The target was GTP 3',8-cyclase from Thermotogae.

Target sequence: MYVDKFNRKIKYVRLSITDRCNFRCIYCMGENTEFLPENALLSLEEIEKLVKTLKDMKIEKIRITGGEPTIRTDIIEIAKVINKYYSGFSITTNGAMLSNIVEDLKKYGLDSVNLSLDSLNEKNFLKITRRNMLKNTLEGLYKTLEIGVPVKLNTVVQKENFDEIHDLIEFSAKLKIPIRFIELMPIGTEYNEDEFVKEDEVKAKIQEKYTLEKIQKKFGYGPSNYYRIKELNSYVGFISAITHNFCSTCNKIRISSDGNIYPCLAFDYHVPIKDVINDEEKLKERIEFAISKKPKQHFLTELRKKTPMHKMGG

Starting minibinder sequence: QFDPEAERIVDRFQLWFLIKEDEGLDDDEEVITESGEAFSFRTYEEHKDIIASYRAAVVREVLREQ

Backbone model:
Amino acid sequence: MYVDKFNRKIKYVRLSITDRCNFRCIYCMGENTEFLPENALLSLEEIEKLVKTLKDMKIEKIRITGGEPTIRTDIIEIAKVINKYYSGFSITTNGAMLSNIVEDLKKYGLDSVNLSLDSLNEKNFLKITRRNMLKNTLEGLYKTLEIGVPVKLNTVVQKENFDEIHDLIEFSAKLKIPIRFIELMPIGTEYNEDEFVKEDEVKAKIQEKYTLEKIQKKFGYGPSNYYRIKELNSYVGFISAITHNFCSTCNKIRISSDGNIYPCLAFDYHVPIKDVINDEEKLKERIEFAISKKPKQHFLTELRKKTPMHKMGG
Amino acid sequence: QFDPEAERIVDRFQLWFLIKEDEGLDDDEEVITESGEAFSFRTYEEHKDIIASYRAAVVREVLREQ
């Protein structure tokens, strides 16, 4: 497929379709967040042109994200547009709006869900997300599983939810779905370093009660970051961009809801595409240029990124 | 209560599903479990109705316990 200058195969695009969200997670956005004007967002027609060009470039998979993609009112039409070019797509969502639309999304090619679930406790969920919507998220999760769409859980680990790690893995194990623990990243304007929890602290917390068996199968050039929880016969992954450098094996690019390609999540550098979205050859050249700008590695002290997380997507 | 073969398939699916998108697995690439059992996209396609039925049953059990 596309191979960047460091022999990385670029197979996946994370496409944000909105910067708006129905939550106000403490690590993501404040209550008074200013959103892009509606006409700055990629329109349905612009999304189709982008998706067609990505398909012609042999990009294998699109993950829909955003702030919260399910609050975009034309999300089912977006699914139909993607399904014209791709047999399936995945979504990253908080799940709170999902129960009413997931059947239609499945009809138009939704084949997997990355579900954000940072707490199983109503009080703590409210504290982290600033919304009393845990029941809605769980309803969306259960409906998605009932209709046969696979789910992975994503938990952004903070000191606030650290004591729930056992509850979260036990919940995922009961449902027979995997869970990924995500290190808090210094991305956007809402980063609070006091809430940071290292991957090794999460592993140690799990090991207070359970045995972690590292998955030895190597994929790509980086070390395996997947474990079996022996006593539960379940699986956990870790996404730790701060304490582990995986840029050398990164196979993804991100496109913000206002049409900017971010070659690397850790940096504010981006390449606009909206001015060329109507010219397929120029759009392709711009995407190729952005891929060529993916950094090899960041070993140096990282500057705090200022681009809001809800613009780039999770 | 649950079919043991379906349970083994779902257990293998969990590992494959966790890995496949992040690592960019080709359709015929296999993930080998600790027991030596293989799982690929072809394995998923062959068993997706079994996997879906198993998880629907699990969801019903979880909801009944509430």

All structures and effects on binding described here were a computational model's best guesses, and none was measured.

The first candidate carried Q14L in the binder's first helix, where glutamine lay against target K176, I177 and Y235. The mutation had no appreciable effect on predicted binding, and the starting design remained the parent. Leucine kept the same neighbours, suggesting that the amide was dispensable.

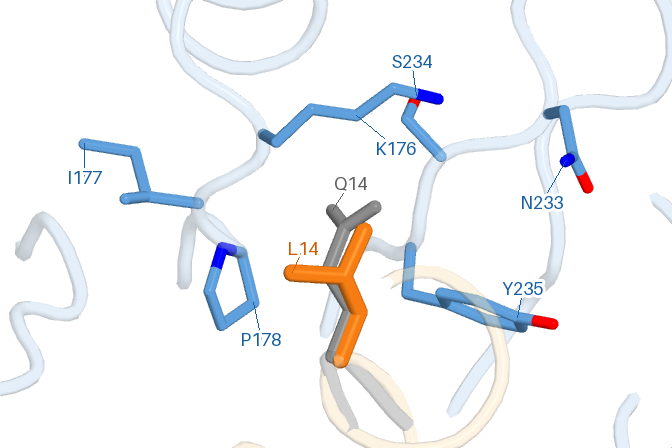
Q14L beside target K176, I177 and Y235, with the old side chain in gray, the new one in orange and target residues in blue. In every panel, a dashed line is a polar contact in that particular model; only those that persist from model to model count as bonds in the text.

F13L in the first helix was paired with V59N in the second; F13 had touched target P150, and V59 target Y142, L145 and E146. The computed verdict was much weaker binding. L13 found no stable partner, while N59 retained only Y142, hydrogen bonding to its backbone. Lost nonpolar contact at either site could have been responsible.

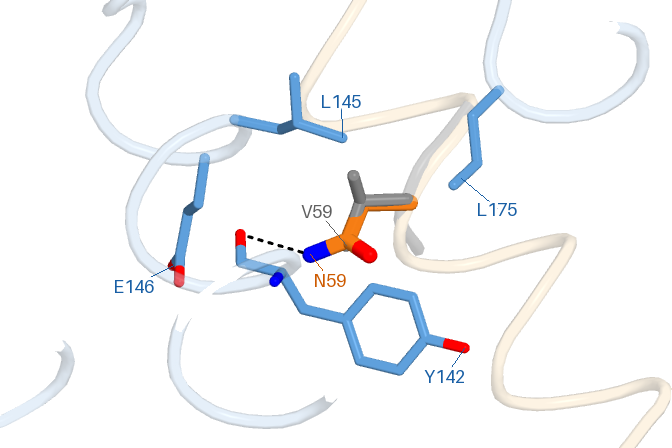
V59N with target Y142, L145, E146 and L175.

The next candidate combined Q14M, beside target K176, I177 and Y235, with E34K, in a loop where glutamate touched target R228 and approached the like-charged E213. This variant was predicted to bind better and became the parent. M14 kept the glutamine's neighbours, while K34 formed a salt bridge with E213, though close to the positive R228. Flexible nonpolar packing, the new charge pairing or both may have helped.

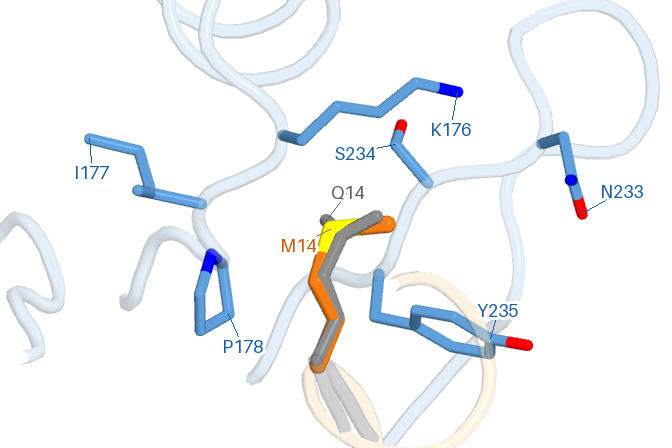
Q14M among target K176, I177, P178 and Y235.

F17S removed a first-helix ring resting on target S112, P150, V151, K152 and P178, while A52Q replaced a second-helix alanine that grazed target G148. Together they made the binder inferior to the parent in predicted binding. Serine only brushed K152 and P178, whereas Q52 hydrogen bonded to the backbone of target I147. That gain may not have repaid the lost packing, although neither mutation was tested alone.

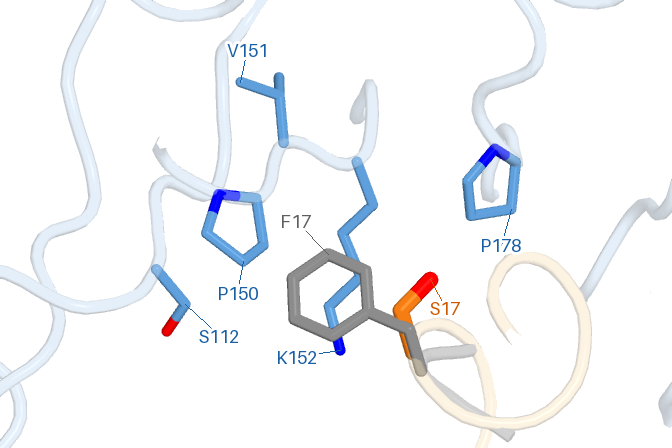
F17S with target S112, P150, V151, K152 and P178.

I19L altered a first-helix residue in contact with target F219 and Y226. Introduced into the parent, it impaired modelled binding. Leucine reached Y226 but not F219, suggesting that side-chain shape mattered even with size and hydrophobicity conserved.

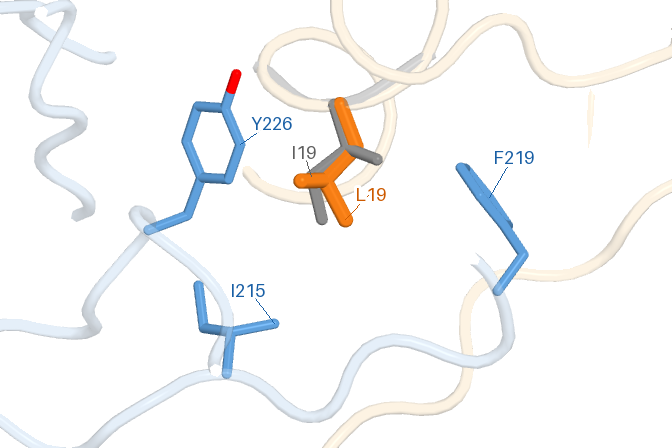
I19L near target I215, F219 and Y226.

Y44E replaced a second-helix tyrosine that leaned on target P150. Predicted binding worsened sharply. Glutamate made no lasting target contact, and binder I19 and E23 lost touch with target F219. Aromatic rings pack well against proline, and a charged side chain was probably a poor substitute, despite new salt bridges elsewhere.

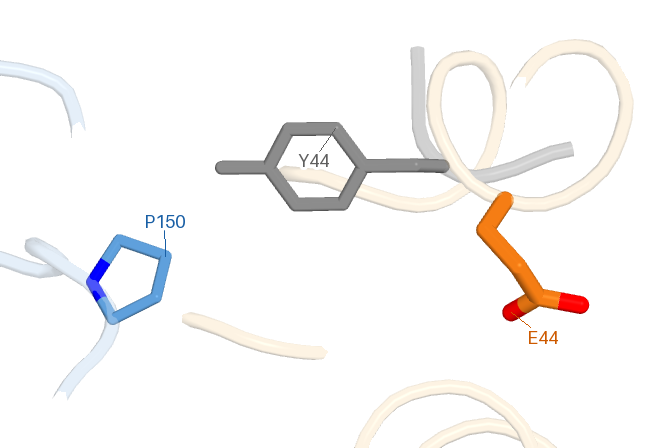
Y44E beside target P150.

E23D shortened a first-helix side chain that formed a salt bridge with target K217, lay against F219 and Y226, and hydrogen bonded to the latter. The variant was expected to bind less well. Aspartate preserved these polar interactions but lost the aromatic packing, so glutamate's extra methylene apparently supplied something that charge alone could not.

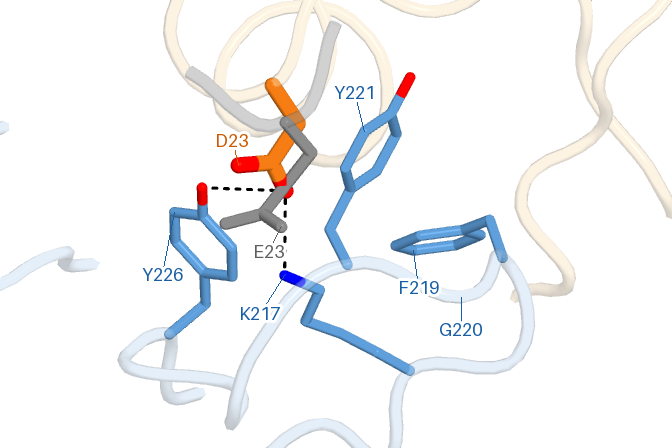
E23D with target K217, F219 and Y226.

F17R replaced the ring lying across target P150, V151, K152 and P178, and A56G removed a second-helix methyl group touching target E146. The pair left the binder far below the parent in computed binding. R17 hydrogen bonded to target N114 and the V113 backbone but sat near the positive K152, and G56 had no steady partner. Charge repulsion and glycine's tendency to loosen helices were both plausible causes.

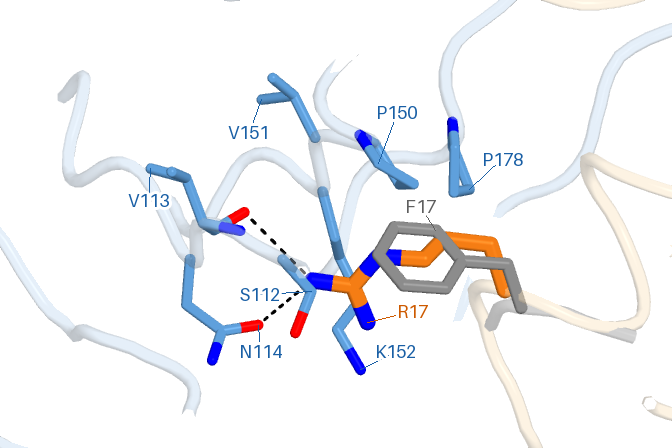
F17R among target V113, N114, V151, K152 and P178.

D22P, late in the first helix, replaced an aspartate that formed a salt bridge with target R180. In this binder, the mutation was predicted to impair binding. Proline only skimmed R180 and nearby residues. The missing charge pair probably mattered, and proline, lacking a backbone amide hydrogen, may also have disturbed the helix.

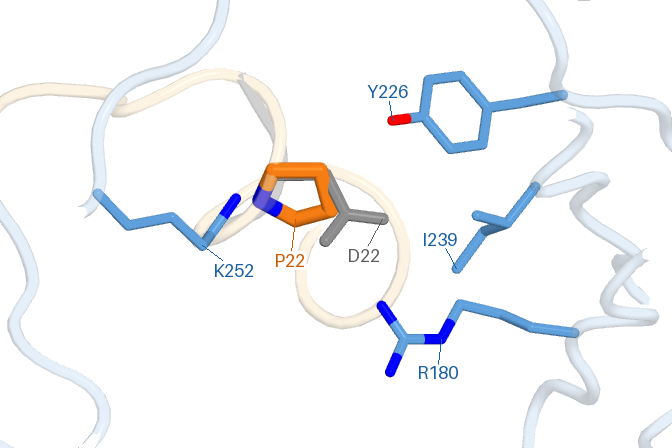
D22P near target R180, Y226, I239 and K252.

M14R placed a charge where methionine had rested against target K176, I177 and Y235. The modelled verdict was weaker binding. Arginine hydrogen bonded to the backbone of target N233 but left I177, while binder E7 and D11 lost their salt bridges to K176. Unlike the uncharged glutamine, leucine and methionine, it seemed to upset the interactions around that lysine.

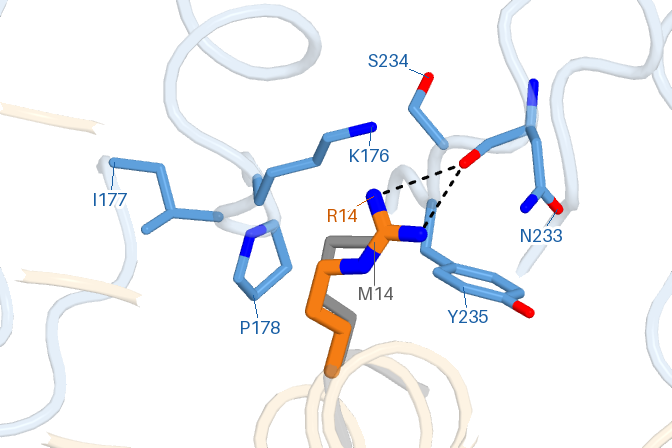
M14R with target K176, I177, N233 and Y235.

L18V shortened a first-helix leucine nestled among target P178, R180, Y226, Y235, V236 and G237. This variant was predicted to bind far worse. Valine retained only P178, Y226 and Y235, and binder I19 and E23 parted from target F219. It probably underfilled the pocket, and its β-branching was also less suited to a helix.

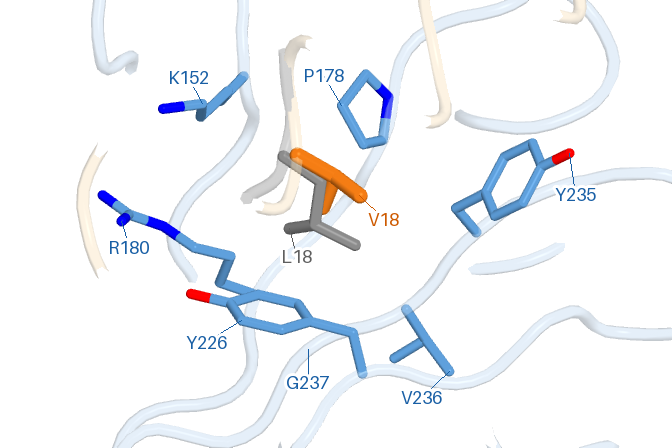
L18V among target P178, R180, Y226, Y235, V236 and G237.

G24Y changed a loop glycine whose backbone hydrogen bonded to target K11, and V58T a second-helix valine touching target L175. In terms of expected binding, the candidate was inferior to the parent. Y24 exchanged K11 for target Y12, N251 and K252, while T58 made only glancing contacts. Losing glycine's backbone freedom or valine's nonpolar surface might have outweighed the added packing.

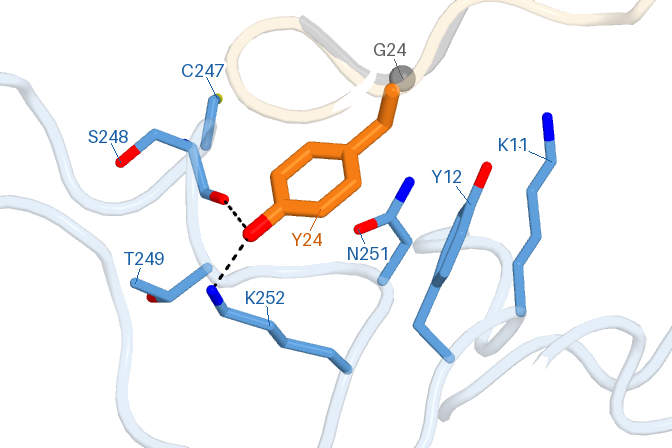
G24Y with target K11, Y12, N251 and K252.

R55H replaced a second-helix arginine that touched target I177 and hydrogen bonded to the K176 backbone. Its introduction improved predicted binding, and the candidate became the parent. Histidine kept those interactions, added a hydrogen bond to the backbone of target L175, and settled against L145 and K176. The compact ring apparently suited a site offering both backbone polar groups and nonpolar surface.

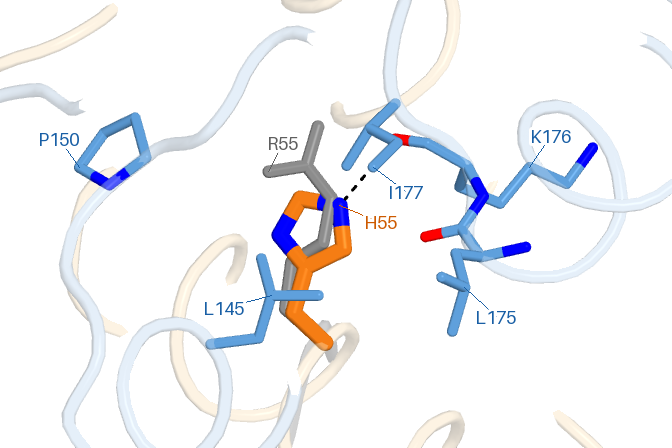
R55H among target L145, L175, K176 and I177.

F13Y and F17N together changed the first-helix rings adjoining target P150, of which F17 also reached S112, V151, K152 and P178. Computed binding held about steady, and the parent was retained. Y13 stayed on P150, while N17 touched P178 and hydrogen bonded to the V151 backbone. A ring at binder position 17 thus appeared dispensable in this setting, perhaps because the new bond or Y13 compensated.

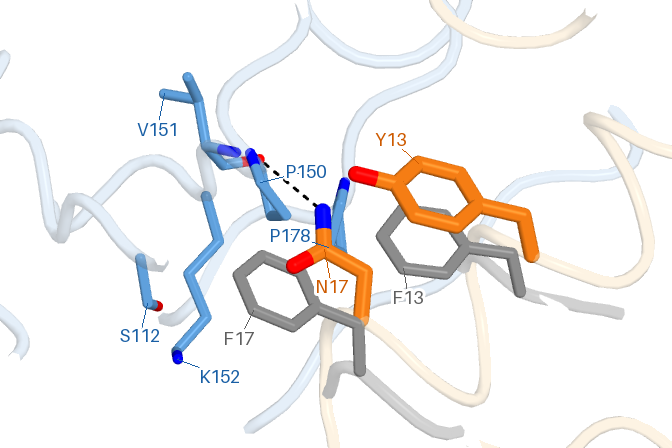
F17N and F13Y with target P150, V151, K152 and P178.

L18H put a polar ring where leucine had filled the pocket lined by target P178, R180, Y226 and Y235 to G237. The variant was modelled as binding less well. Histidine kept most of that packing and hydrogen bonded to the V236 and G237 backbones, but these bonds may not have repaid the cost of removing it from water.

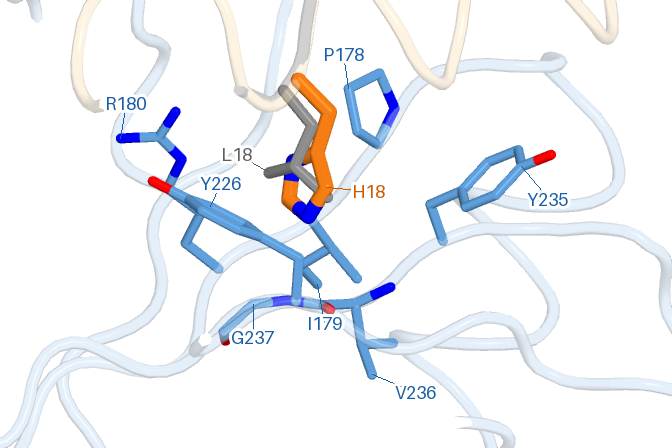
L18H among target P178, R180, Y226, Y235, V236 and G237.

D11N neutralised a first-helix aspartate that formed a salt bridge with target K176 and a hydrogen bond with N233. It left predicted binding on par with that of the parent, which was kept. Asparagine gave up both interactions for a hydrogen bond to K176, suggesting that a neutral polar partner sufficed.

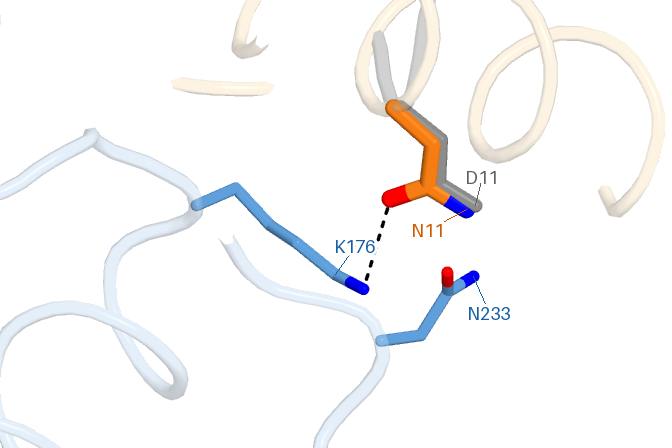
D11N beside target K176 and N233.

The best design overall carried Q14M, E34K and R55H. It was predicted to bind better than the starting design, with a confidently modelled interface.

Final sequence: QFDPEAERIVDRFMLWFLIKEDEGLDDDEEVITKSGEAFSFRTYEEHKDIIASYHAAVVREVLREQ

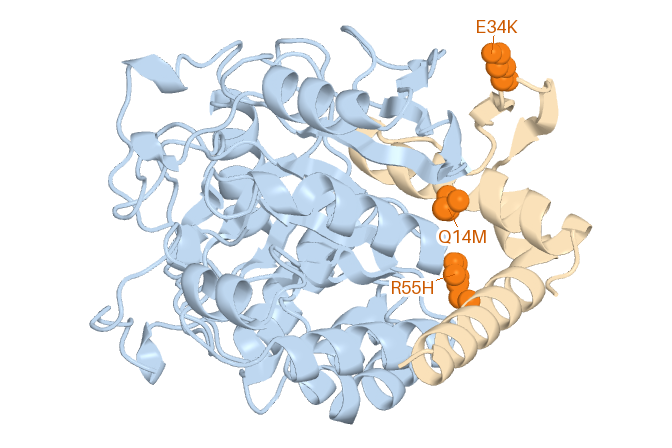
The final complex, with the target in pale blue, the binder in pale orange and side chains that differ from the start as orange spheres.

Taken together, the predictions favored close nonpolar packing supported by polar contacts. In the binder's first helix, they favored leucine at 18 in the pocket around target P178, Y226 and Y235, isoleucine at 19 beside Y226, aspartate at 22 against R180, and glutamate at 23 reaching K217 and Y226. Binder position 14 suited an uncharged side chain, with methionine favored in combination with lysine at 34, near target E213. In the second helix, they favored tyrosine at 44 on target P150 and histidine at 55 against the backbone of target L175 and K176. Asparagine was tolerated at binder position 11 and, alongside Y13, at 17.

The changes to avoid in the binder were a smaller or polar residue at 18, leucine at 19, arginine at 14, proline at 22, a shorter acid at 23 and glutamate at 44. Less certainly, because these mutations came in pairs, the predictions also disfavored serine or arginine at 17 and favored keeping a ring at 13, glycine at 24 and small nonpolar side chains at 52, 56, 58 and 59.